Designing a nanobody against CutA

The target is CutA, a divalent-cation tolerance protein from Burkholderiaceae.

Target sequence: MGRQREAGSPVWRATDADAVWVVCTTLPSEAEAQRLARLILEARVAACVNCGAPSRSEYWWEDRLETAQEWPLMIKTTAGRYAALETLIMAHHPYDVPEILALPVAAGAAAYLDWVRVTCDPHSAGE

Starting nanobody: EVQLVESGGGVVQPGGSLRLSCVASRIIVSRRIMAWYRQTPGNQRDWLATIKRSGNTYYADSVKGRFTVSRDNAKNTVYLQMNSLRPEDTALYYCRDNRRDYWGQGTLVTVSS

Predicted starting complex, target first:
């Protein structure tokens, strides 16, 4: 994220700090996924972490197609908390190059989005 | 083909220690993310410990402080030092190339009083 424009380039946008984002990552085991989810929630850098059923990943590695079973995490947070979230994931993720992708939420139920914003507000952690 | 061979399992009393070894062929363990898992009958394999290429290590809460993962790059070997063993640590122990589905055959650890 940042500010950079060129003719014909993809539009980038500054989003406000309260924009709700879903951040996706994958872990090599259920236990490692649960551990990371707990660390994320205890650090108050997300409102909710959903650990999904395991999936089969296929990917290129050193010119070979590899497969692995992975556990996805969907992390509900805000744009303003994302940098802290990414830092925490990088510090505790078992992969050297983990998947960390942020997806802005285009629409959602107002009460749920408000809950995410309040839960991720650093001032609410002081109470 | 990648092969991982675990050894060092055996029978030990509660409170005892064991050191498991995982010797790898056709991969270089220092260039991989390596992990230890264990399995009891009728259950899925449980993750225990991971060592990243950087040397950083991560542990499941159930073994943190008692187990230590390490490696010897010259021997292309990953180790699991297990201290303060408990009966619930009885299981078949596997090492894994943790980004991929390459597993060893397992080594049995029995902790019995």
């Amino acid at each position: 994220m940042g500010r950079q424009r060129e003719a014909g380039s993809p539009v980038w946008r500054a989003t406000d700090a309260d924009a709700v984002w879903v951040v996706c990552t994958t872990l090599p085991s259920e236990a490692e996924a649960q551990r990371l989810a707990r660390l994320i929630l205890e650090a108050r850098v997300a409102a909710c972490v959903n650990c999904g059923a395991p999936s089969r990943s296929e990917y290129w590695w050193e010119d070979r197609l590899e497969t692995a079973q992975e556990w996805p995490l969907m992390i509900k947070t805000t744009a303003g908390r994302y940098a802290a979230l990414e830092t925490l994931i990088m510090a505790h993720h078992p992969y050297d190059v983990p998947e960390i992708l942020a997806l802005p939420v285009a629409a959602g139920a107002a009460a749920y989005l408000d809950w995410v914003r309040v839960t991720c507000d650093p001032h609410s952690a002081g109470e | 083909e990648v092969q991982l061979v675990e050894s060092g399992g055996g029978v030990v009393q509660p409170g005892g220690s064991l050191r498991l070894s995982c010797v790898a062929s056709r991969i270089i363990v220092s260039r991989r993310i390596m992990a230890w898992y264990r399995q009891t009958p009728g259950n899925q394999r449980d993750w225990l410990a991971t060592i990243k290429r950087s040397g950083n290590t991560y542990y499941a809460d159930s073994v943190k402080g008692r187990f230590t993962v390490s490696r010897d790059n010259a021997k292309n070997t990953v180790y699991l030092q297990m201290n303060s063993l408990r009966p619930e640590d009885t299981a078949l122990y596997y090492c894994r190339d943790n980004r991929r589905d390459y597993w060893g055959q397992g080594t049995l650890v029995t902790v019995s009083s």

The site on the target includes helical residues such as E32, R35 and H92, strand residues such as Y59, R64 and E66, and a loop from H93 to V97. Both chains are numbered sequentially, without antibody numbering conventions. All structures are models, and the effects on binding are estimates that no experiment has checked.

Each candidate adds mutations to the reference, the best design so far. Mutated residues always belong to the binder.

Problem 1. In CDR3, R99 contacts target Y59 and Y95 and hydrogen-bonds to Y59 and the V97 backbone. What does R99→I do?

Solution. Predicted binding is weaker, and the model cannot place the candidate reliably. Isoleucine probably lacks the reach and hydrogen-bond donors this position needs.

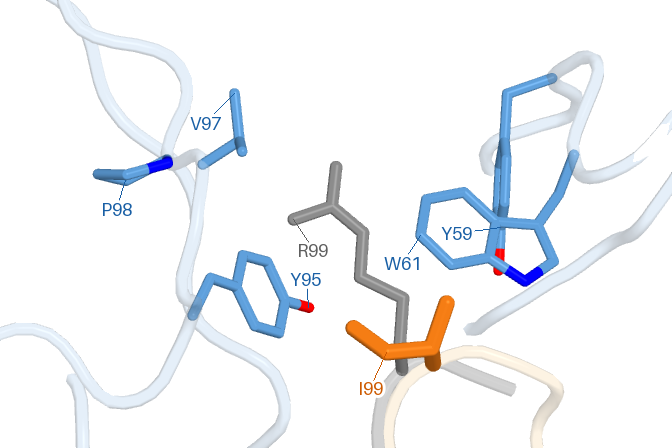
R99→I overlaid on the reference pose near target Y59, Y95 and V97, with the old side chain gray, the new one orange and target residues blue. These views use one predicted model apiece and draw its polar contacts as dashes; the description keeps to bonds found in a majority of the models.

Problem 2. I33, in CDR1, rests against target P94 and Y95. How does I33→H compare?

Solution. Computed binding is essentially unchanged, so the reference stays. Histidine touches target Y95 and D96 and hydrogen-bonds to the P94 and D96 backbones, while binder D101 loses contact with target A68. The new bonds may only repay the cost of shedding water.

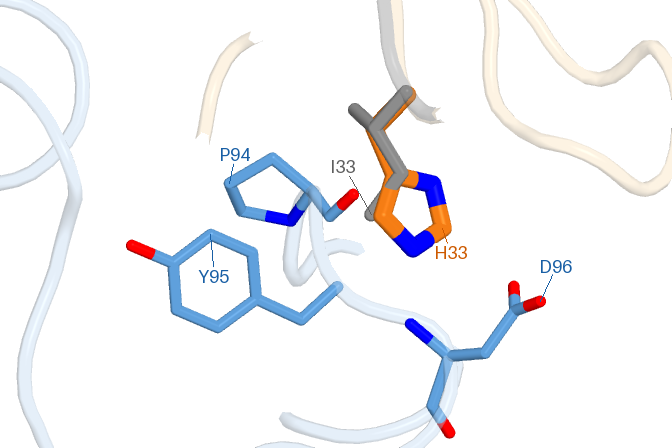
I33→H beside target P94, Y95 and D96.

Problem 3. What happens with R99→A, at the arginine that meets target Y59, Y95 and V97?

Solution. The mutation is expected to hurt, and the binding pose is uncertain. Since both a small and a bulky hydrophobic residue fall short, the likely cause is the loss of arginine itself.

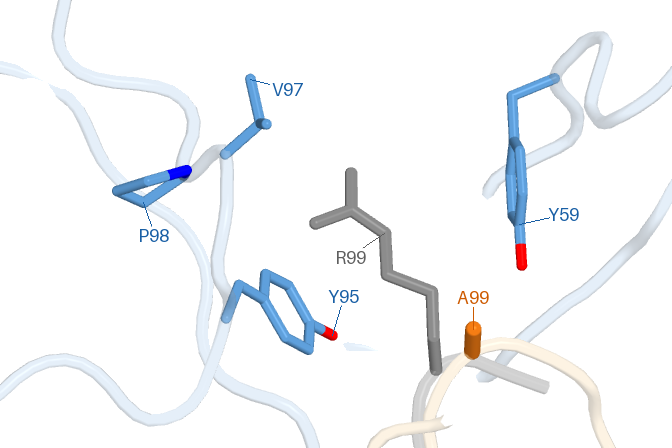
R99→A overlaid on the reference pose near target Y59, Y95 and V97.

Problem 4. R53, in CDR2, forms a salt bridge with target D96, while R99 lies against target Y59 and Y95. What follows from R53→G with R99→S?

Solution. Computed binding goes down, with no dependable pose. The earlier results make R99→S a plausible cause, but the two effects are not separated.

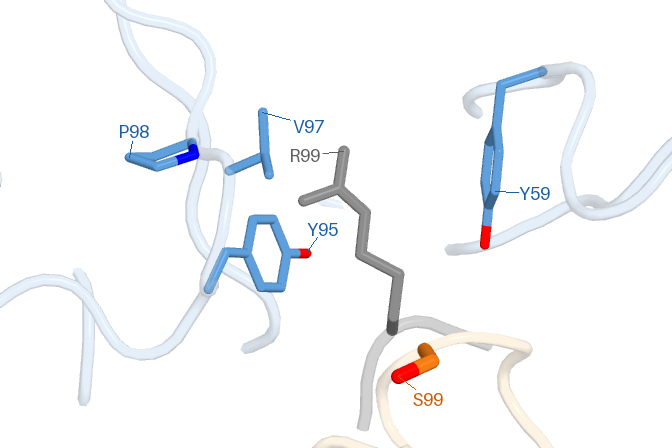
R99→S overlaid on the reference pose near target Y59, Y95 and V97.

Problem 5. R32, in CDR1, makes a salt bridge with target E62. How does R32→K fare?

Solution. Predicted binding is weaker, and the placement is unreliable. Lysine keeps the charge, so arginine's longer reach or broad, flat tip may matter too.

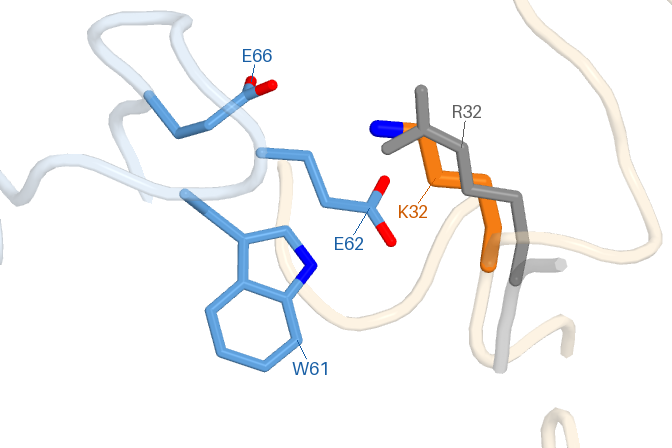
R32→K near target W61, E62 and E66.

Problem 6. R53 pairs with target D96, and R100 in CDR3 pairs with target E66. What is the effect of R53→K with R100→Y?

Solution. Together they are expected to hurt, and no trustworthy pose emerges. Lysine can still form a salt bridge and tyrosine cannot, which casts suspicion on position 100.

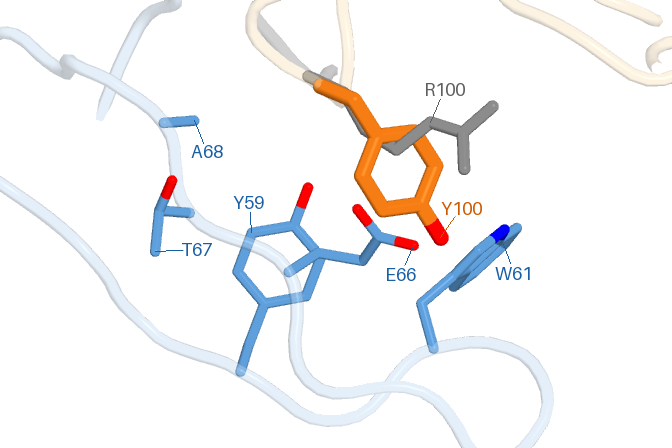
R100→Y overlaid on the reference pose near target Y59, W61 and E66.

Problem 7. T50, in CDR2, hydrogen-bonds to target E32, and D101, in CDR3, touches target A68. What do T50→E and D101→N do?

Solution. Computed binding goes down, and the complex is poorly defined. A glutamate facing target E32 would probably be repelled, although D101→N may also contribute.

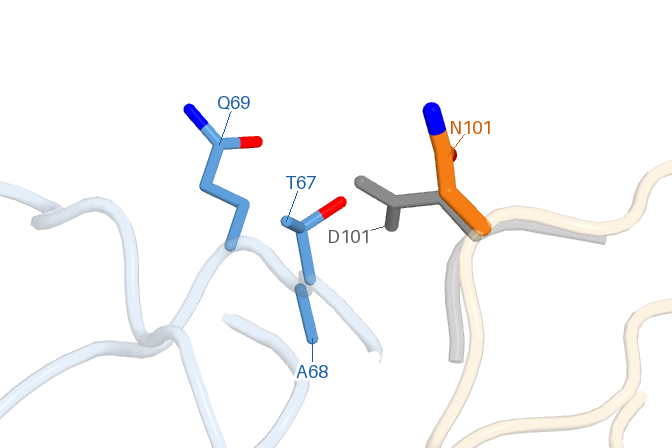
D101→N overlaid on the reference pose near target T67, A68 and Q69.

Problem 8. What does R53→K do alone, at the salt bridge with target D96?

Solution. Predicted binding holds about level, and the reference stays. Lysine keeps both the contact and the salt bridge. This suggests that the loss in candidate 6 comes from R100→Y or from the combination.

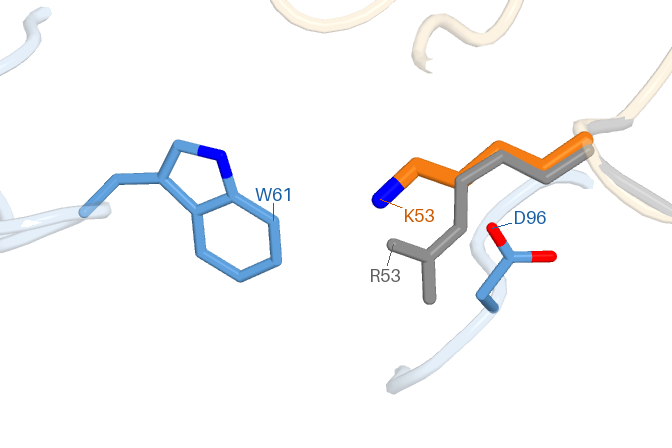
R53→K near target W61 and D96.

Problem 9. How does R32→Y affect the design, given that R32 pairs with target E62?

Solution. It is expected to hurt, and the model settles on no clear pose. Tyrosine offers a flat surface without charge, and lysine charge without a flat surface, so this position may need both.

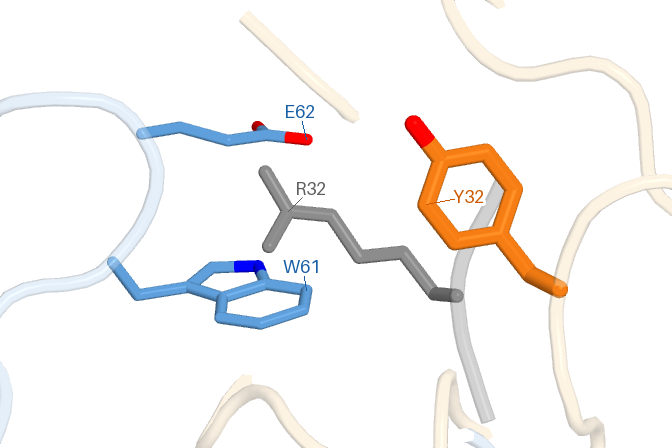
R32→Y near target W61 and E62.

Problem 10. What comes of I33→P, where isoleucine touches target P94 and Y95?

Solution. Computed binding goes up, and this candidate becomes the reference. Proline keeps the contact with target Y95. The backbones of binder R53 and S54 now hydrogen-bond to target D96, while the R53 salt bridge disappears. The compact, rigid ring may let neighboring CDR2 settle against the target loop.

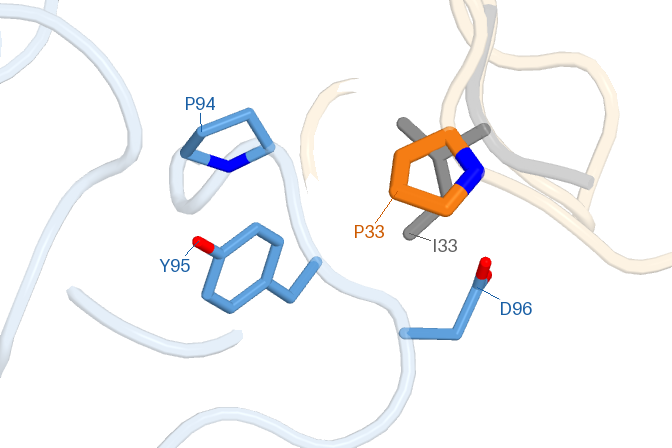
I33→P beside target P94, Y95 and D96.

Problem 11. In CDR3, R96 hydrogen-bonds to the backbone of target P28, and R100 pairs with target E66. What is the result of R96→P with R100→I?

Solution. Predicted binding is much weaker, with no reliable pose. Neither new side chain can make the old polar contact, and proline may also distort the base of CDR3. Either mutation could be responsible.

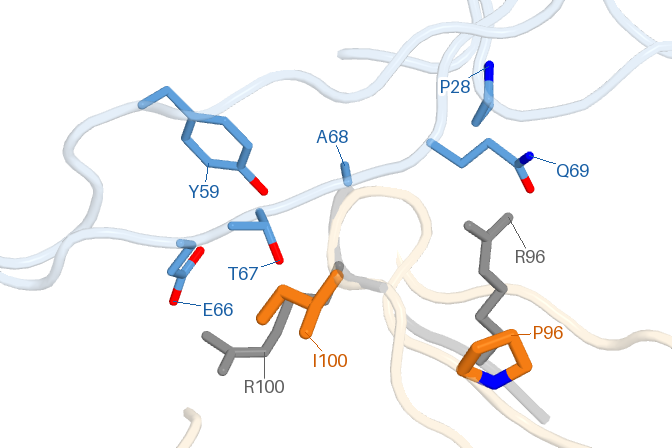
R96→P and R100→I near target P28, Y59 and E66.

Problem 12. In the current reference, R32 touches target W61 and pairs with E66, while D101 makes a backbone-to-backbone hydrogen bond with target T67. How do R32→H and D101→Y fare?

Solution. Computed binding goes down sharply, and the pose is in doubt. Histidine is shorter and mostly uncharged, which fits the earlier losses at position 32, but the bulky tyrosine could also interfere.

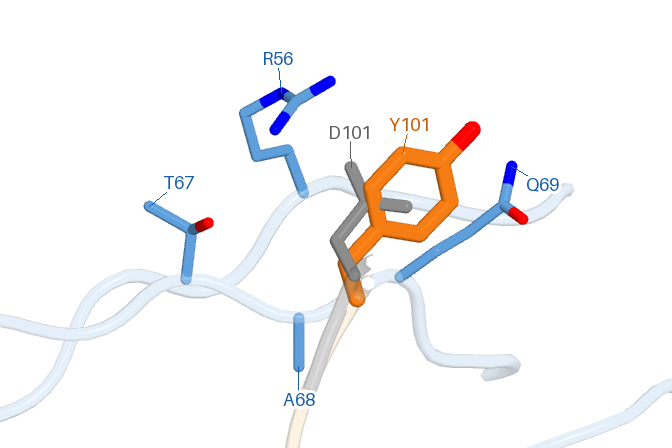
D101→Y near target T67, A68 and Q69.

Problem 13. With P33 in place, R99 touches target Y95 and hydrogen-bonds to Y59 and the V97 backbone. What does R99→I do in this setting?

Solution. It is expected to hurt badly, and the candidate cannot be positioned with confidence. The preference for arginine appears to hold with either residue at position 33.

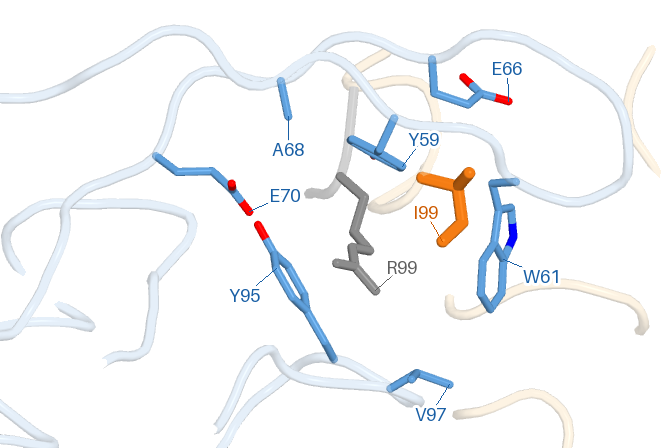
R99→I near target Y59, Y95 and V97.

Problem 14. Y58, in CDR2, lies against target R35 and H92 and hydrogen-bonds to the A91 backbone. N98, in CDR3, touches target P28 and hydrogen-bonds to E32. What happens with Y58→A and N98→L?

Solution. Predicted binding is far weaker, and the pose is unresolved. Alanine gives up a broad aromatic surface, and leucine cannot donate a side-chain hydrogen bond to target E32. Both are plausible causes.

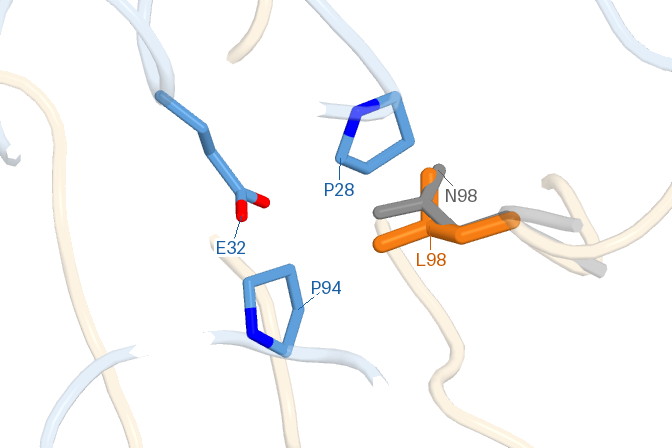
N98→L near target P28, E32 and P94.

Problem 15. In CDR1, R26 grazes target R64, and R31 brushes target W61 and E62. What do R26→Q and R31→H change?

Solution. Computed binding hardly moves, and the reference stays. Binder Q26 still grazes target R64, while H31 has no lasting contact. These peripheral arginines seem to contribute little.

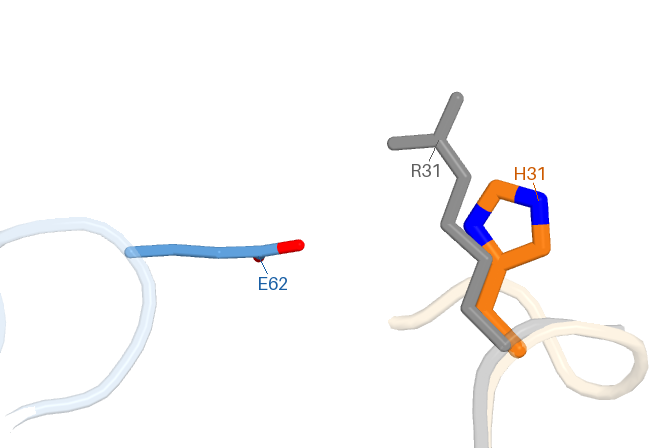
R31→H near target E62.

Problem 16. S54, in CDR2, hydrogen-bonds to target D96 through its backbone. What is the effect of S54→A?

Solution. Predicted binding is stronger, and A54 is carried forward. The backbone bond persists, so the serine hydroxyl appears dispensable. The contacts do not explain the gain itself.

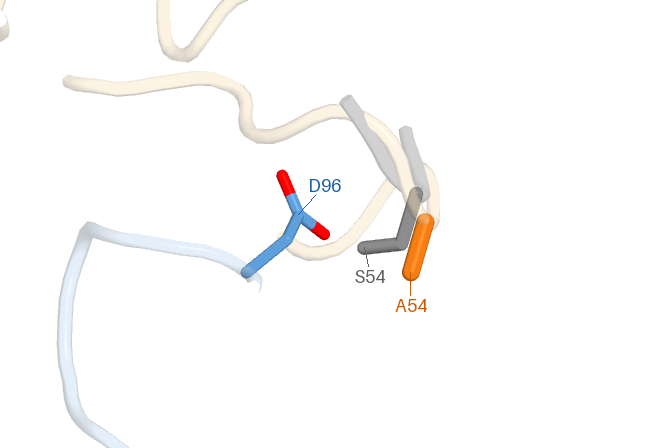
S54→A beside target D96.

Problem 17. R53 touches target D96 and bonds to it through the backbone. Y58 touches target R35 and H92 and bonds to the A91 backbone. How does R53→I with Y58→F compare?

Solution. The pair is expected to help, and both enter the reference. I53 keeps the contacts with target D96. F58 loses the bond to target A91, keeps R35 and H92, and gains P94, which binder K52 no longer touches. The ring seems to matter more than the hydroxyl, though neither mutation can be credited alone.

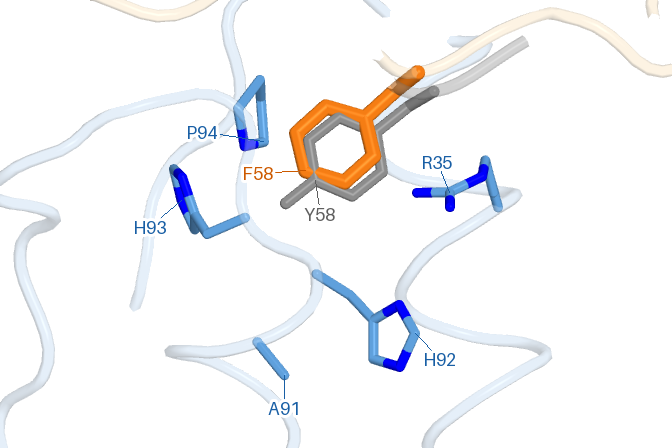
Y58→F among target R35, A91, H92 and P94.

Problem 18. I53 meets target D96 by contact and a backbone hydrogen bond, and R100 pairs with target E66. What follows from I53→R with R100→D?

Solution. Computed binding goes down steeply, and the nanobody adopts a different pose. R53 keeps the contacts with target D96, but D100 has no stable partner. Repulsion from target E66 is the likelier cause, although the charge reversal is not tested alone.

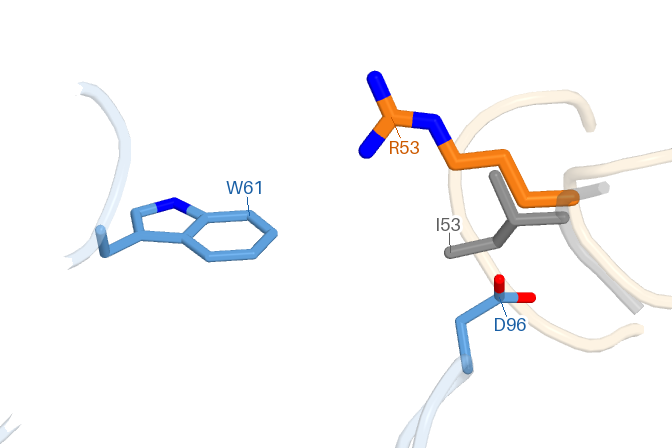
I53→R near target W61 and D96, with the old binder overlaid on the new pose.

Problem 19. R26 now sits close to the similarly charged target R64. K52, in CDR2, touches target D96 and hydrogen-bonds to the H93 backbone. What do R26→S and K52→R do?

Solution. Predicted binding is stronger, and both mutations are kept. R52 retains the old contacts and adds a hydrogen bond to the target M90 backbone, contact with P94 and a salt bridge with D96. S26 makes no persistent contact, and binder D101 loses its bond to target T67. Arginine's extra donors and relief of repulsion at position 26 may both contribute.

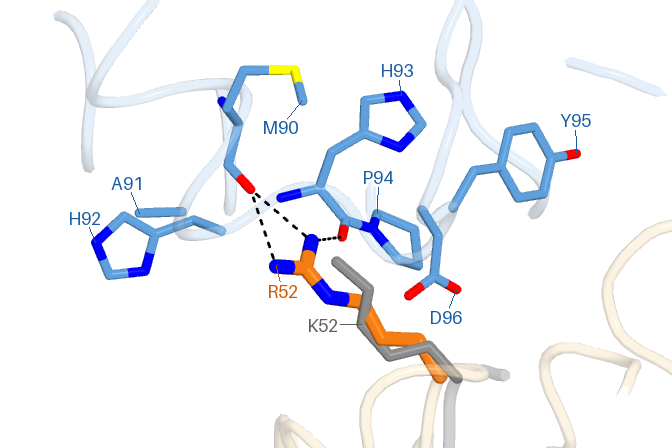
K52→R among target M90, H93, P94 and D96.

Candidate 19 is the best design overall. It carries R26→S, I33→P, K52→R, R53→I, S54→A and Y58→F. Its predicted binding is much stronger than that of the starting design, and its interface is modeled with confidence.

Final sequence: EVQLVESGGGVVQPGGSLRLSCVASSIIVSRRPMAWYRQTPGNQRDWLATIRIAGNTFYADSVKGRFTVSRDNAKNTVYLQMNSLRPEDTALYYCRDNRRDYWGQGTLVTVSS

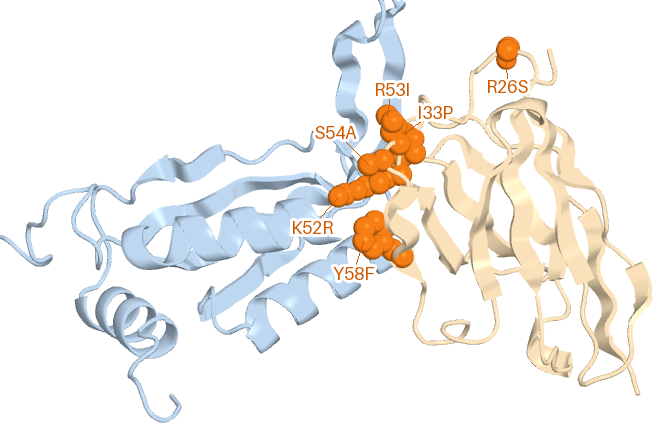
The final complex, with the target pale blue, the binder pale orange and the side chains that differ from the start as orange spheres.

What does this target want from a binder? The predictions favor arginine at binder positions 32 and 99, where every single substitution is expected to hurt. In the final model, R32 pairs with target E66, and R99 lies against target Y95. Binder R100 also pairs with E66 and appears worth keeping, though it is only ever changed alongside other residues.

Along the target loop around P94 to D96, the predictions favor a compact proline at binder position 33, alanine at 54 and, as parts of paired changes, arginine at 52, isoleucine at 53 and phenylalanine at 58. Positions 53 and 54 hold target D96 through their backbones and need no charge, while R52 supplies the salt bridge.

Binder T50, N98 and W47 hydrogen-bond to target E32, and binder R96 to the target P28 backbone. Framework Y37 touches target S29, and framework D61 pairs with target R38, though neither they nor W47 are varied.

On the less certain evidence of paired mutations, the predictions argue against acidic side chains facing target E32 or E66, against removing the ring at binder position 58, and against losing the hydrogen-bond donors at 96 and 98. Binder positions 26 and 31 appear to leave more room for change.